# Editing a two-helix minibinder against a CI repressor domain protein

The target is a bacteriophage CI repressor N-terminal domain-containing protein from Deferribacterales: MMKGKNTQFDIEGIITRLKGSLSVQRDNELAEKIGTHPRSISQWRMKNTISMDLLVGVCLQCELSIDYIVNGKRVPGQDSNIFSQIFKTLYGEKYENIFHALSVDKKVKLITTLYEQSGNEISEKLVDDLIRLVS

The starting binder has 68 residues: MSKKEFQRLMRQAYRKARRSLIEALRKVFENEEKQGFSEEEVQKAVLKEYRKIKKEYRKMTKKIEAAA

Computed backbone of the complex, before any changes:
Amino acid sequence: MMKGKNTQFDIEGIITRLKGSLSVQRDNELAEKIGTHPRSISQWRMKNTISMDLLVGVCLQCELSIDYIVNGKRVPGQDSNIFSQIFKTLYGEKYENIFHALSVDKKVKLITTLYEQSGNEISEKLVDDLIRLVS
Amino acid sequence: MSKKEFQRLMRQAYRKARRSLIEALRKVFENEEKQGFSEEEVQKAVLKEYRKIKKEYRKMTKKIEAAA
Repeated sequence: MMKGKNTQFDIEGIITRLKGSLSVQRDNELAEKIGTHPRSISQWRMKNTISMDLLVGVCLQCELSIDYIVNGKRVPGQDSNIFSQIFKTLYGEKYENIFHALSVDKKVKLITTLYEQSGNEISEKLVDDLIRLVS
Repeated sequence: MSKKEFQRLMRQAYRKARRSLIEALRKVFENEEKQGFSEEEVQKAVLKEYRKIKKEYRKMTKKIEAAA
């Protein structure tokens, strides 16, 4: 969730990341995948909250990182194809010269941040923003 | 175990895995600088370390789950 005054869960973000991680698009599909009723998902939205016990159970059952689901940060060690996409992107023609010019520490920072902040696919906007920050 | 303690332990496991990933990547790119590894060799080395970190992360989180 954003820094500052608001410490409430980002329920729409959580639902979006659950759907993306489980490759479903509708609430009823999500409910089926995680073994609950669609009404529970409606209640999450309505109350803008979710029990931590339920969220932990869903993440454990589906092998998802609670930090990614709650905060949008991918956990190192989560299984995904994102690492291959990061290398394909950074060694591709657009970024190859820039990436090779970076120091080792900057290469590591770029890759770890891309890994942590990307969803299921690499965003060139994110790559561009992060290259600017590490440069 | 309280909800806050569980969350704290899961974040601790995350941070340890993140630190391991950073160190593994640093090691791979330092060796690349010395020996001129190809893209394929770099990717293979990184994936090997990543799988190791994944296994250790899962082991830690399963212990936390069992205590909850």

The site spans a target loop (V75 to D79), a helical stretch bearing the aromatic residues F83, F87 and Y91, and a helical surface from V104 to E116 that mixes hydrophobic and charged side chains. Binder helix 1 lies mainly along that last surface, helix 2 covers the aromatic stretch, and both reach the loop.

Every structure and binding effect described here is computed rather than measured. Each trial edits the best design so far, called the parent, and is compared with it. Edits always refer to binder residues.

## The aromatic patch and its borders

Trial 1 is L21V+Q43N+L47G. In the parent, L21 rests against target F83 and Y115, Q43 hydrogen-bonds to target S84 and lies on F87, and L47 grazes target F83. Predicted binding is greatly reduced. No reliable bound arrangement emerges, so new contacts cannot be assigned. Shortening three side chains around one aromatic patch probably removes too much packing, although their shares cannot be separated.

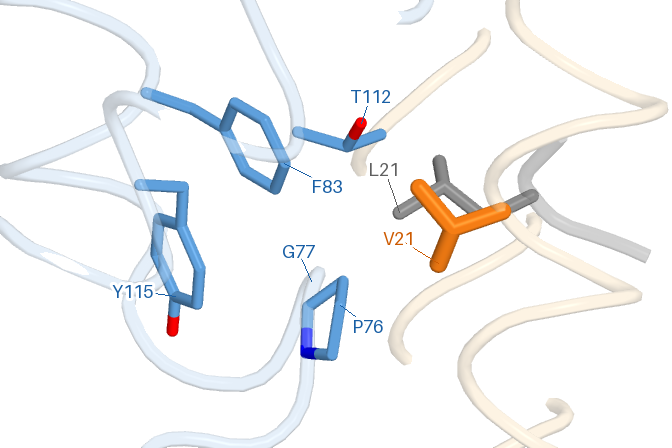
L21V near target F83 and Y115, with the old side chain in gray, the new one in orange and target residues in blue. The close-ups each come from a single predicted structure, whose polar contacts are dashed; some don't hold up in repeat predictions, and the text doesn't count them.

Trial 2, Q43D+L47V, changes two of the same residues, which face target F83, S84 and F87. The pair is predicted to weaken binding. D43 loses the hydrogen bond and only brushes target F87, while V47 has no lasting contact. Binder Y50 also shifts its packing from target Y115 to S80. The shorter side chains seem to lack reach, and a carboxylate is generally a poor neighbor for an aromatic face.

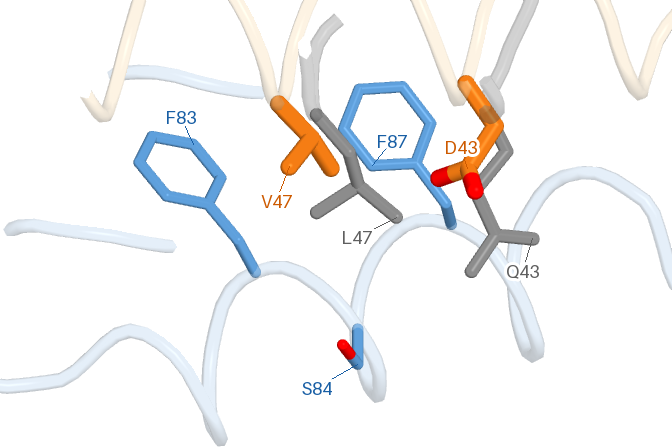
Q43D+L47V opposite target F83, S84 and F87.

Trial 3 is E33L+I53L. E33 lightly touches target V104, and I53 has no steady partner. The variant underperforms in silico. L33 remains marginal, L53 meets target P76, and binder Y50 again trades packing on target Y115 for S80. These contacts do not clearly explain the loss, but they show that an added hydrophobic contact need not improve a design.

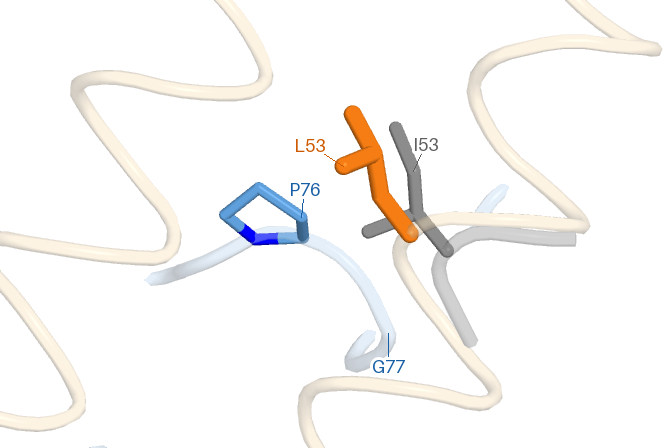
I53L beside target P76 and G77.

Trial 4, E32R+V42A, replaces a glutamate that forms a salt bridge with target K107 and a valine that sits against target F87. Predicted binding is reduced. R32 now lies against target Y91 and hydrogen-bonds to it, while A42 only skims target F87 and Y91. Reversing the charge near a lysine and thinning the packing may together cost more than the new interaction returns.

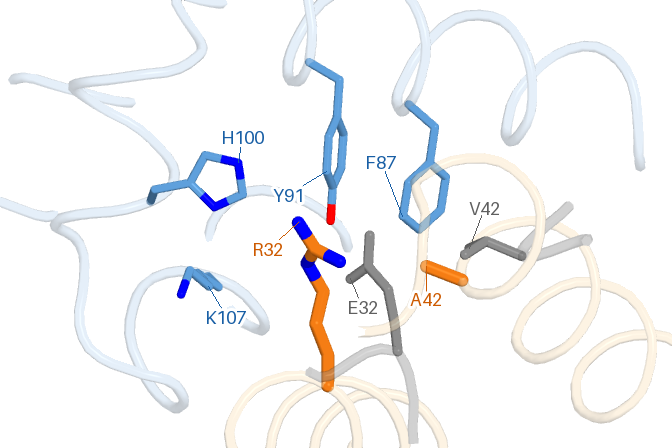
E32R+V42A with target F87, Y91 and K107.

## The loop and the hydrophobic center

Trial 5 applies K54G to the starting design, where K54 leans on target G77. The edit is predicted to strengthen binding, and the variant becomes the parent. G54 itself hardly contacts the loop, but binder Y50 gains packing on target D79 and S80 and a hydrogen bond to the S80 backbone. Farther along the helix, binder V42 loses its packing on target F87, and Q43 its bond to target S84. Glycine usually destabilizes a helix, yet here removing the side chain may let helix 2 settle closer to the loop.

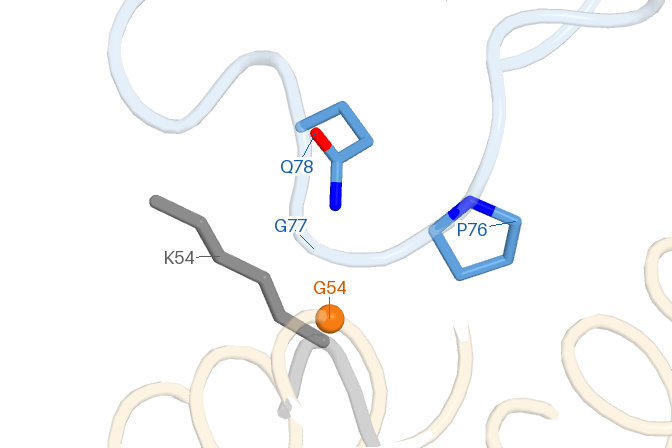
K54G beside target P76, G77 and Q78, with the old binder overlaid on the new pose.

Trial 6, L25Y, enlarges a leucine seated against target V108 and I111. It underperforms by a wide margin in silico. Y25 contacts target V108 and T112, giving up I111. Binder L21 loses target F83, and binder Y50 loses some of its new loop contacts. The bulky, polar-tipped ring apparently fits this hydrophobic spot poorly and disturbs both helices.

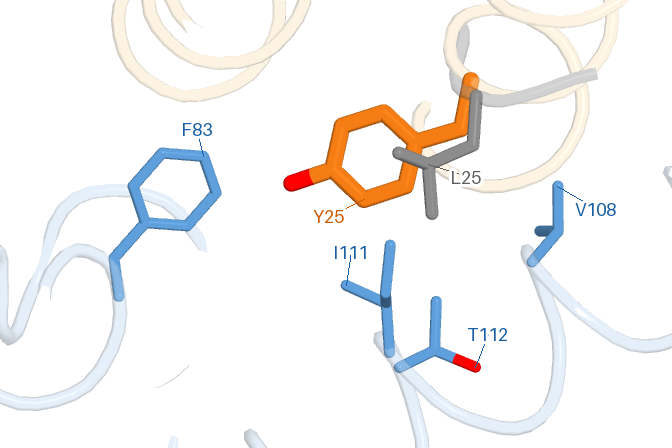
L25Y among target F83, V108, I111 and T112.

Trial 7 is Y50Q. The tyrosine lies against the target loop, F83 and Y115, and hydrogen-bonds to Y115 and the backbone from G77 to S80. Predicted binding is essentially unchanged, and the parent stays. Q50 keeps a bond to the target G77 backbone and packing on G77, S80 and F83, while binder V42 regains target F87. Glutamine may preserve the useful part of the tyrosine's role, so a richly connected residue is not necessarily irreplaceable.

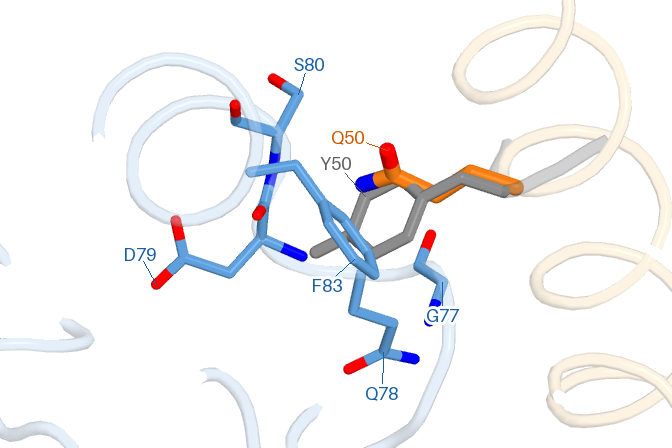
Y50Q with target G77 through S80 and F83.

## The rim and the face of helix 1

Trial 8 combines E30P+R58K. E30 rests on target V104, and R58 just reaches target Q78. The combination is predicted to weaken binding. P30 and K58 make only glancing contact with those partners. Binder I53 gains target P76, but E32 loses its salt bridge to target K107. Proline lacks the backbone amide hydrogen that a helix needs, making it a plausible cause, though it is not tested alone.

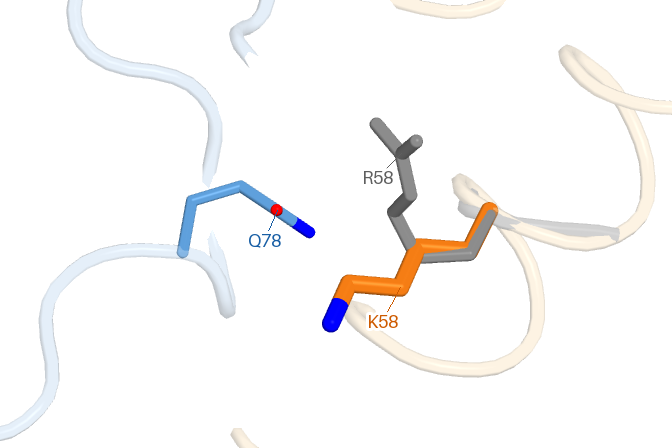
R58K near target Q78.

In trial 9, R18H replaces an arginine that lies against target E116 and forms a salt bridge with it. The variant performs about as well as the parent in silico and is not adopted. H18 hydrogen-bonds to the same glutamate, suggesting that another polar interaction can stand in for the salt bridge.

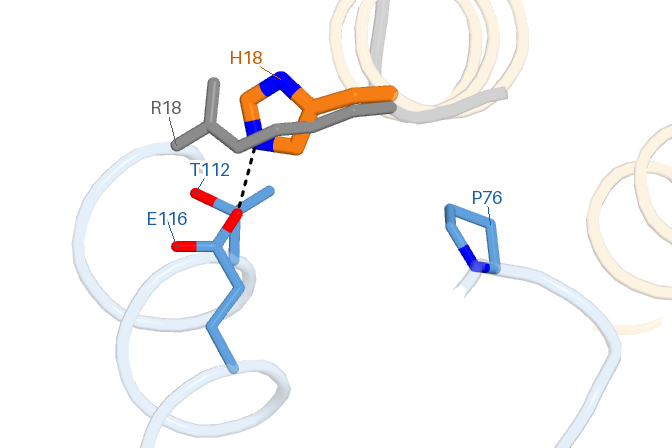
R18H with target P76, T112 and E116.

Trial 10 is Y14I+A17V+I22Y. Y14 touches target K73 and V75 and hydrogen-bonds to E116, A17 sits on target P76, and I22 meets target V108. Predicted binding is reduced. I14 contacts target D67 instead, V17 only grazes the loop, and Y22 keeps target V108. Binder Q43 gains packing on target F87, while the E32 salt bridge is lost. Extra bulk at 17 or 22 may displace helix 1, but no single edit can be blamed.

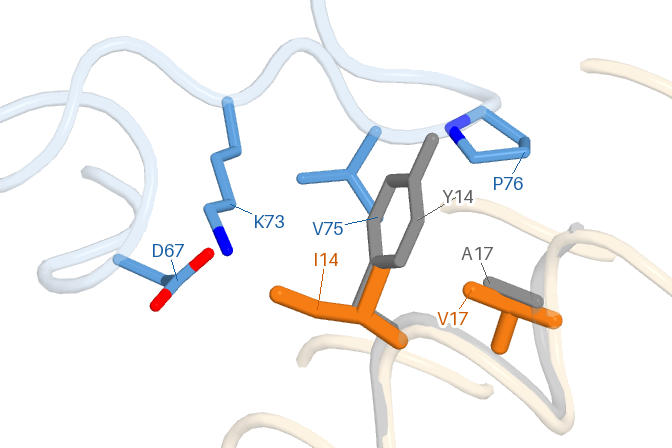
Y14I+A17V near target D67, K73, V75 and P76.

Trial 11, L25S, puts a small polar residue in place of the leucine on target V108 and I111. It is predicted to weaken binding sharply. S25 retains only V108. Binder A17 and Y50 lose packing on target P76, and binder L21 loses target F83. Both serine and tyrosine forfeit target I111, which suggests that position 25 needs a nonpolar side chain of about leucine's size.

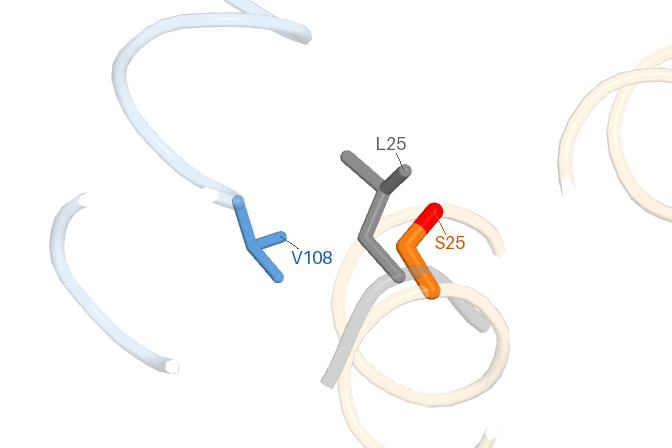
L25S facing target V108.

Trial 12 is K3S+F6T+I22A. Binder K3 and F6 have no persistent contacts, whereas I22 lies on target V108. Predicted binding is about the same, so the parent is retained. S3 and T6 remain unengaged, and A22 merely brushes target V108 and T112. Position 22 thus appears to contribute much less than position 25, although both touch the same valine.

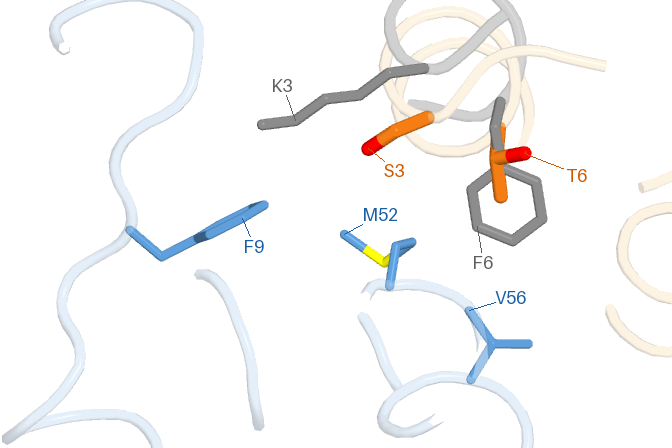
K3S+F6T with target F9, M52 and V56.

Trial 13, R26A+R58K, changes an arginine salt-bridged to target D105 and another that skims target Q78. This variant outperforms the parent in silico, and both edits are carried forward. A26 lightly touches target V104 and V108, K58 settles against target Q78, and binder Q43 regains target F87. An exposed salt bridge can be worth little, and alanine favors a helix, which may explain the gain. R58K also appears in trial 8 with the opposite outcome, so its companion edit seems to matter, but neither edit is isolated.

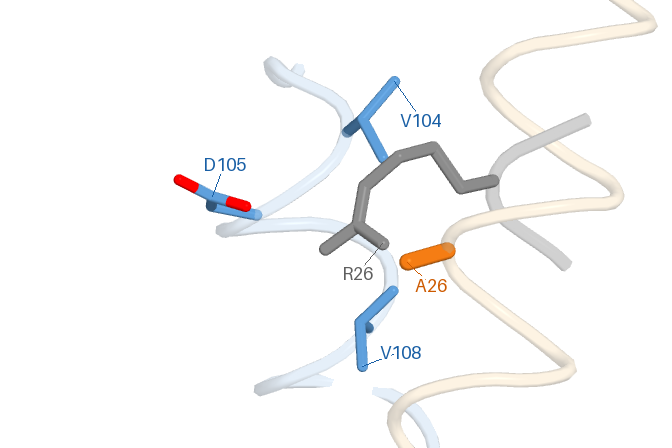
R26A near target V104, D105 and V108.

## Aromatic and polar contacts across both helices

Trial 14 is Y14Q+V42L+L47F. In this parent, Y14 contacts target D67, K73 and V75 and hydrogen-bonds to E116. V42 grazes target Y91, and L47 rests on target F83. Predicted binding is improved, and all three edits enter the parent. Q14 keeps only target V75, L42 stays marginal, and binder Y50 loses packing on target D79. F47, however, spreads across target F83, S84 and F87. Fuller coverage of the aromatic patch is a likely reason, consistent with the losses when position 47 shrinks in trials 1 and 2, although it never changes alone.

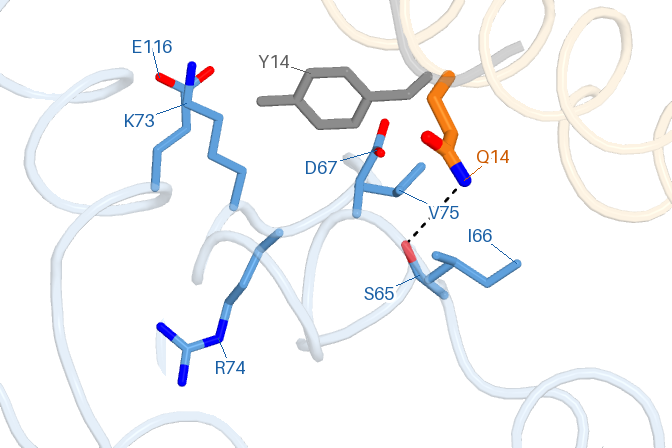
Y14Q among target D67, K73, V75 and E116.

Trial 15, R18N, shortens the residue paired with target E116. Predicted binding is greatly reduced. N18 holds no steady contact, and binder Y50 loses its bond to the target Q78 backbone. Histidine, tolerated in an earlier parent, still engages the glutamate, whereas asparagine probably cannot reach it.

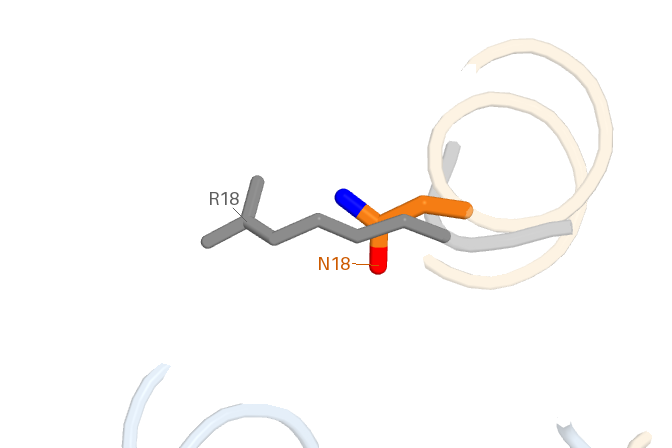
R18N, with no target residue close enough to be drawn.

Trial 16 makes the edit K3R at a binder position with no lasting target contact. It leaves predicted binding about unchanged and is not kept. R3 likewise finds no partner, as expected for a swap that preserves charge outside the interface.

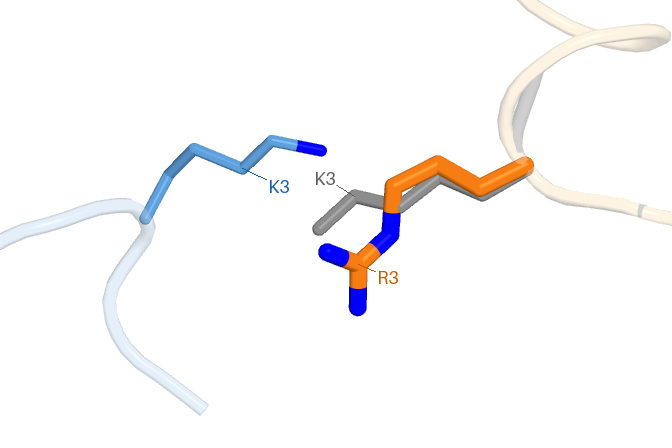
Binder edit K3R near the target's own K3.

Trial 17, F29E, replaces a ring nestled among target F99, V104, K107 and I111. The variant underperforms severely in silico, and the binder can no longer be placed with confidence. Although target K107 offers an opposite charge, the surroundings are mostly nonpolar. Losing the ring and burying a carboxylate would probably both be costly.

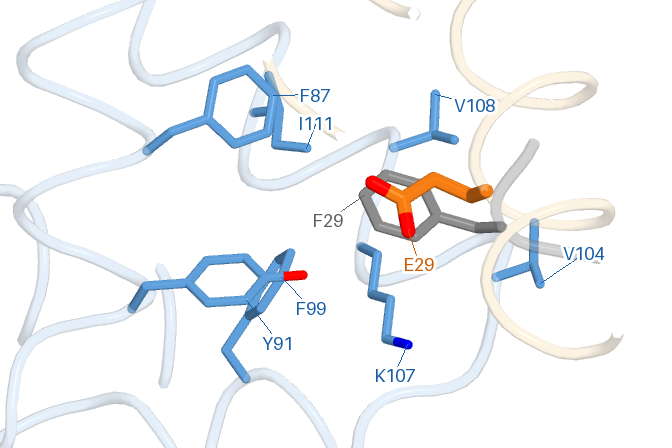
F29E amid target F87, F99, V104, K107 and I111.

Trial 18 is R18L+I22F, changing the partners of target E116 and V108, respectively. The pair is predicted to weaken binding greatly. L18 turns to target P76 and Y115, and F22 covers target V108 and T112. Binder Q43 loses target F87, and binder Y50 loses its bonds to the target Q78 and S80 backbone. Leaving E116 unpartnered echoes trial 15, though bulk at position 22 may also contribute.

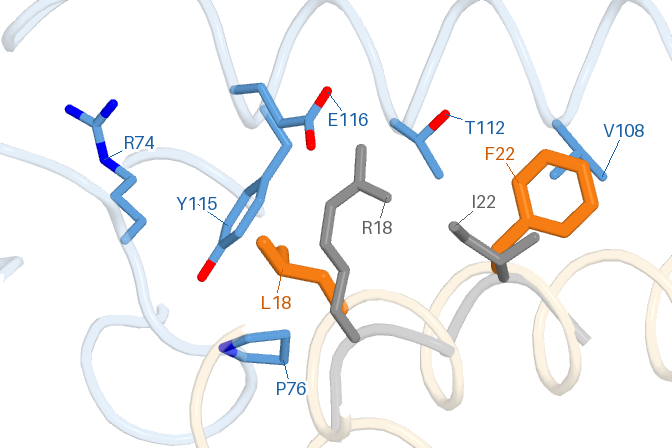
R18L+I22F with target P76, V108, T112, Y115 and E116.

## The whole interface

The best design comes from trial 14 and carries Y14Q+R26A+V42L+L47F+K54G+R58K. It far outperforms the starting binder in silico, and its interface is predicted with confidence.

Its sequence is: MSKKEFQRLMRQAQRKARRSLIEALAKVFENEEKQGFSEEELQKAVFKEYRKIGKEYKKMTKKIEAAA

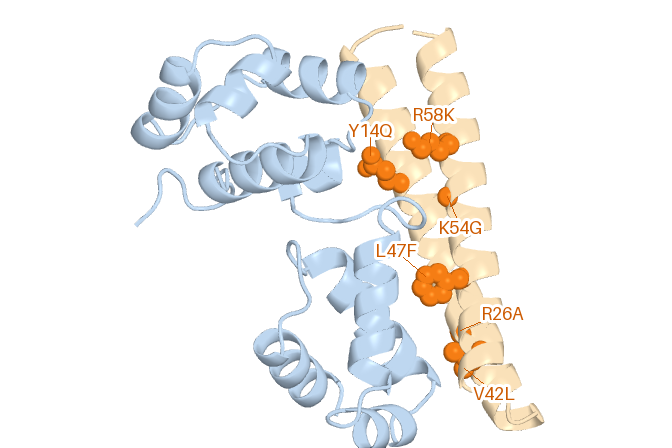
The final complex, with the target in pale blue, the binder in pale orange and side chains that differ from the start as orange spheres.

Against this target, the predictions favor a closely fitted hydrophobic center. On helix 1, that means leucine at 25 against target V108 and I111, and phenylalanine at 29 against target F99, V104 and I111. Binder L21, V46 and F47 extend the nonpolar surface over target F83 and F87, although the preference for a large residue at 47 rests on combined edits.

Around that center, the predictions favor a side chain at 18 that can bond to target E116, such as arginine or histidine. Beside the loop, they favor glycine at 54 and accept tyrosine or glutamine at 50, both of which hydrogen-bond to the target backbone. Binder positions 3 and 6 tolerate the changes tried, and alanine is acceptable at 22 and 26.

The clearest things to avoid are a charge at 29, a much larger or a small polar residue at 25, and a residue at 18 that leaves target E116 unengaged. Combined edits also argue, less firmly, against shortening 21, 43 and 47, placing an aromatic ring at 22, or putting proline within helix 1.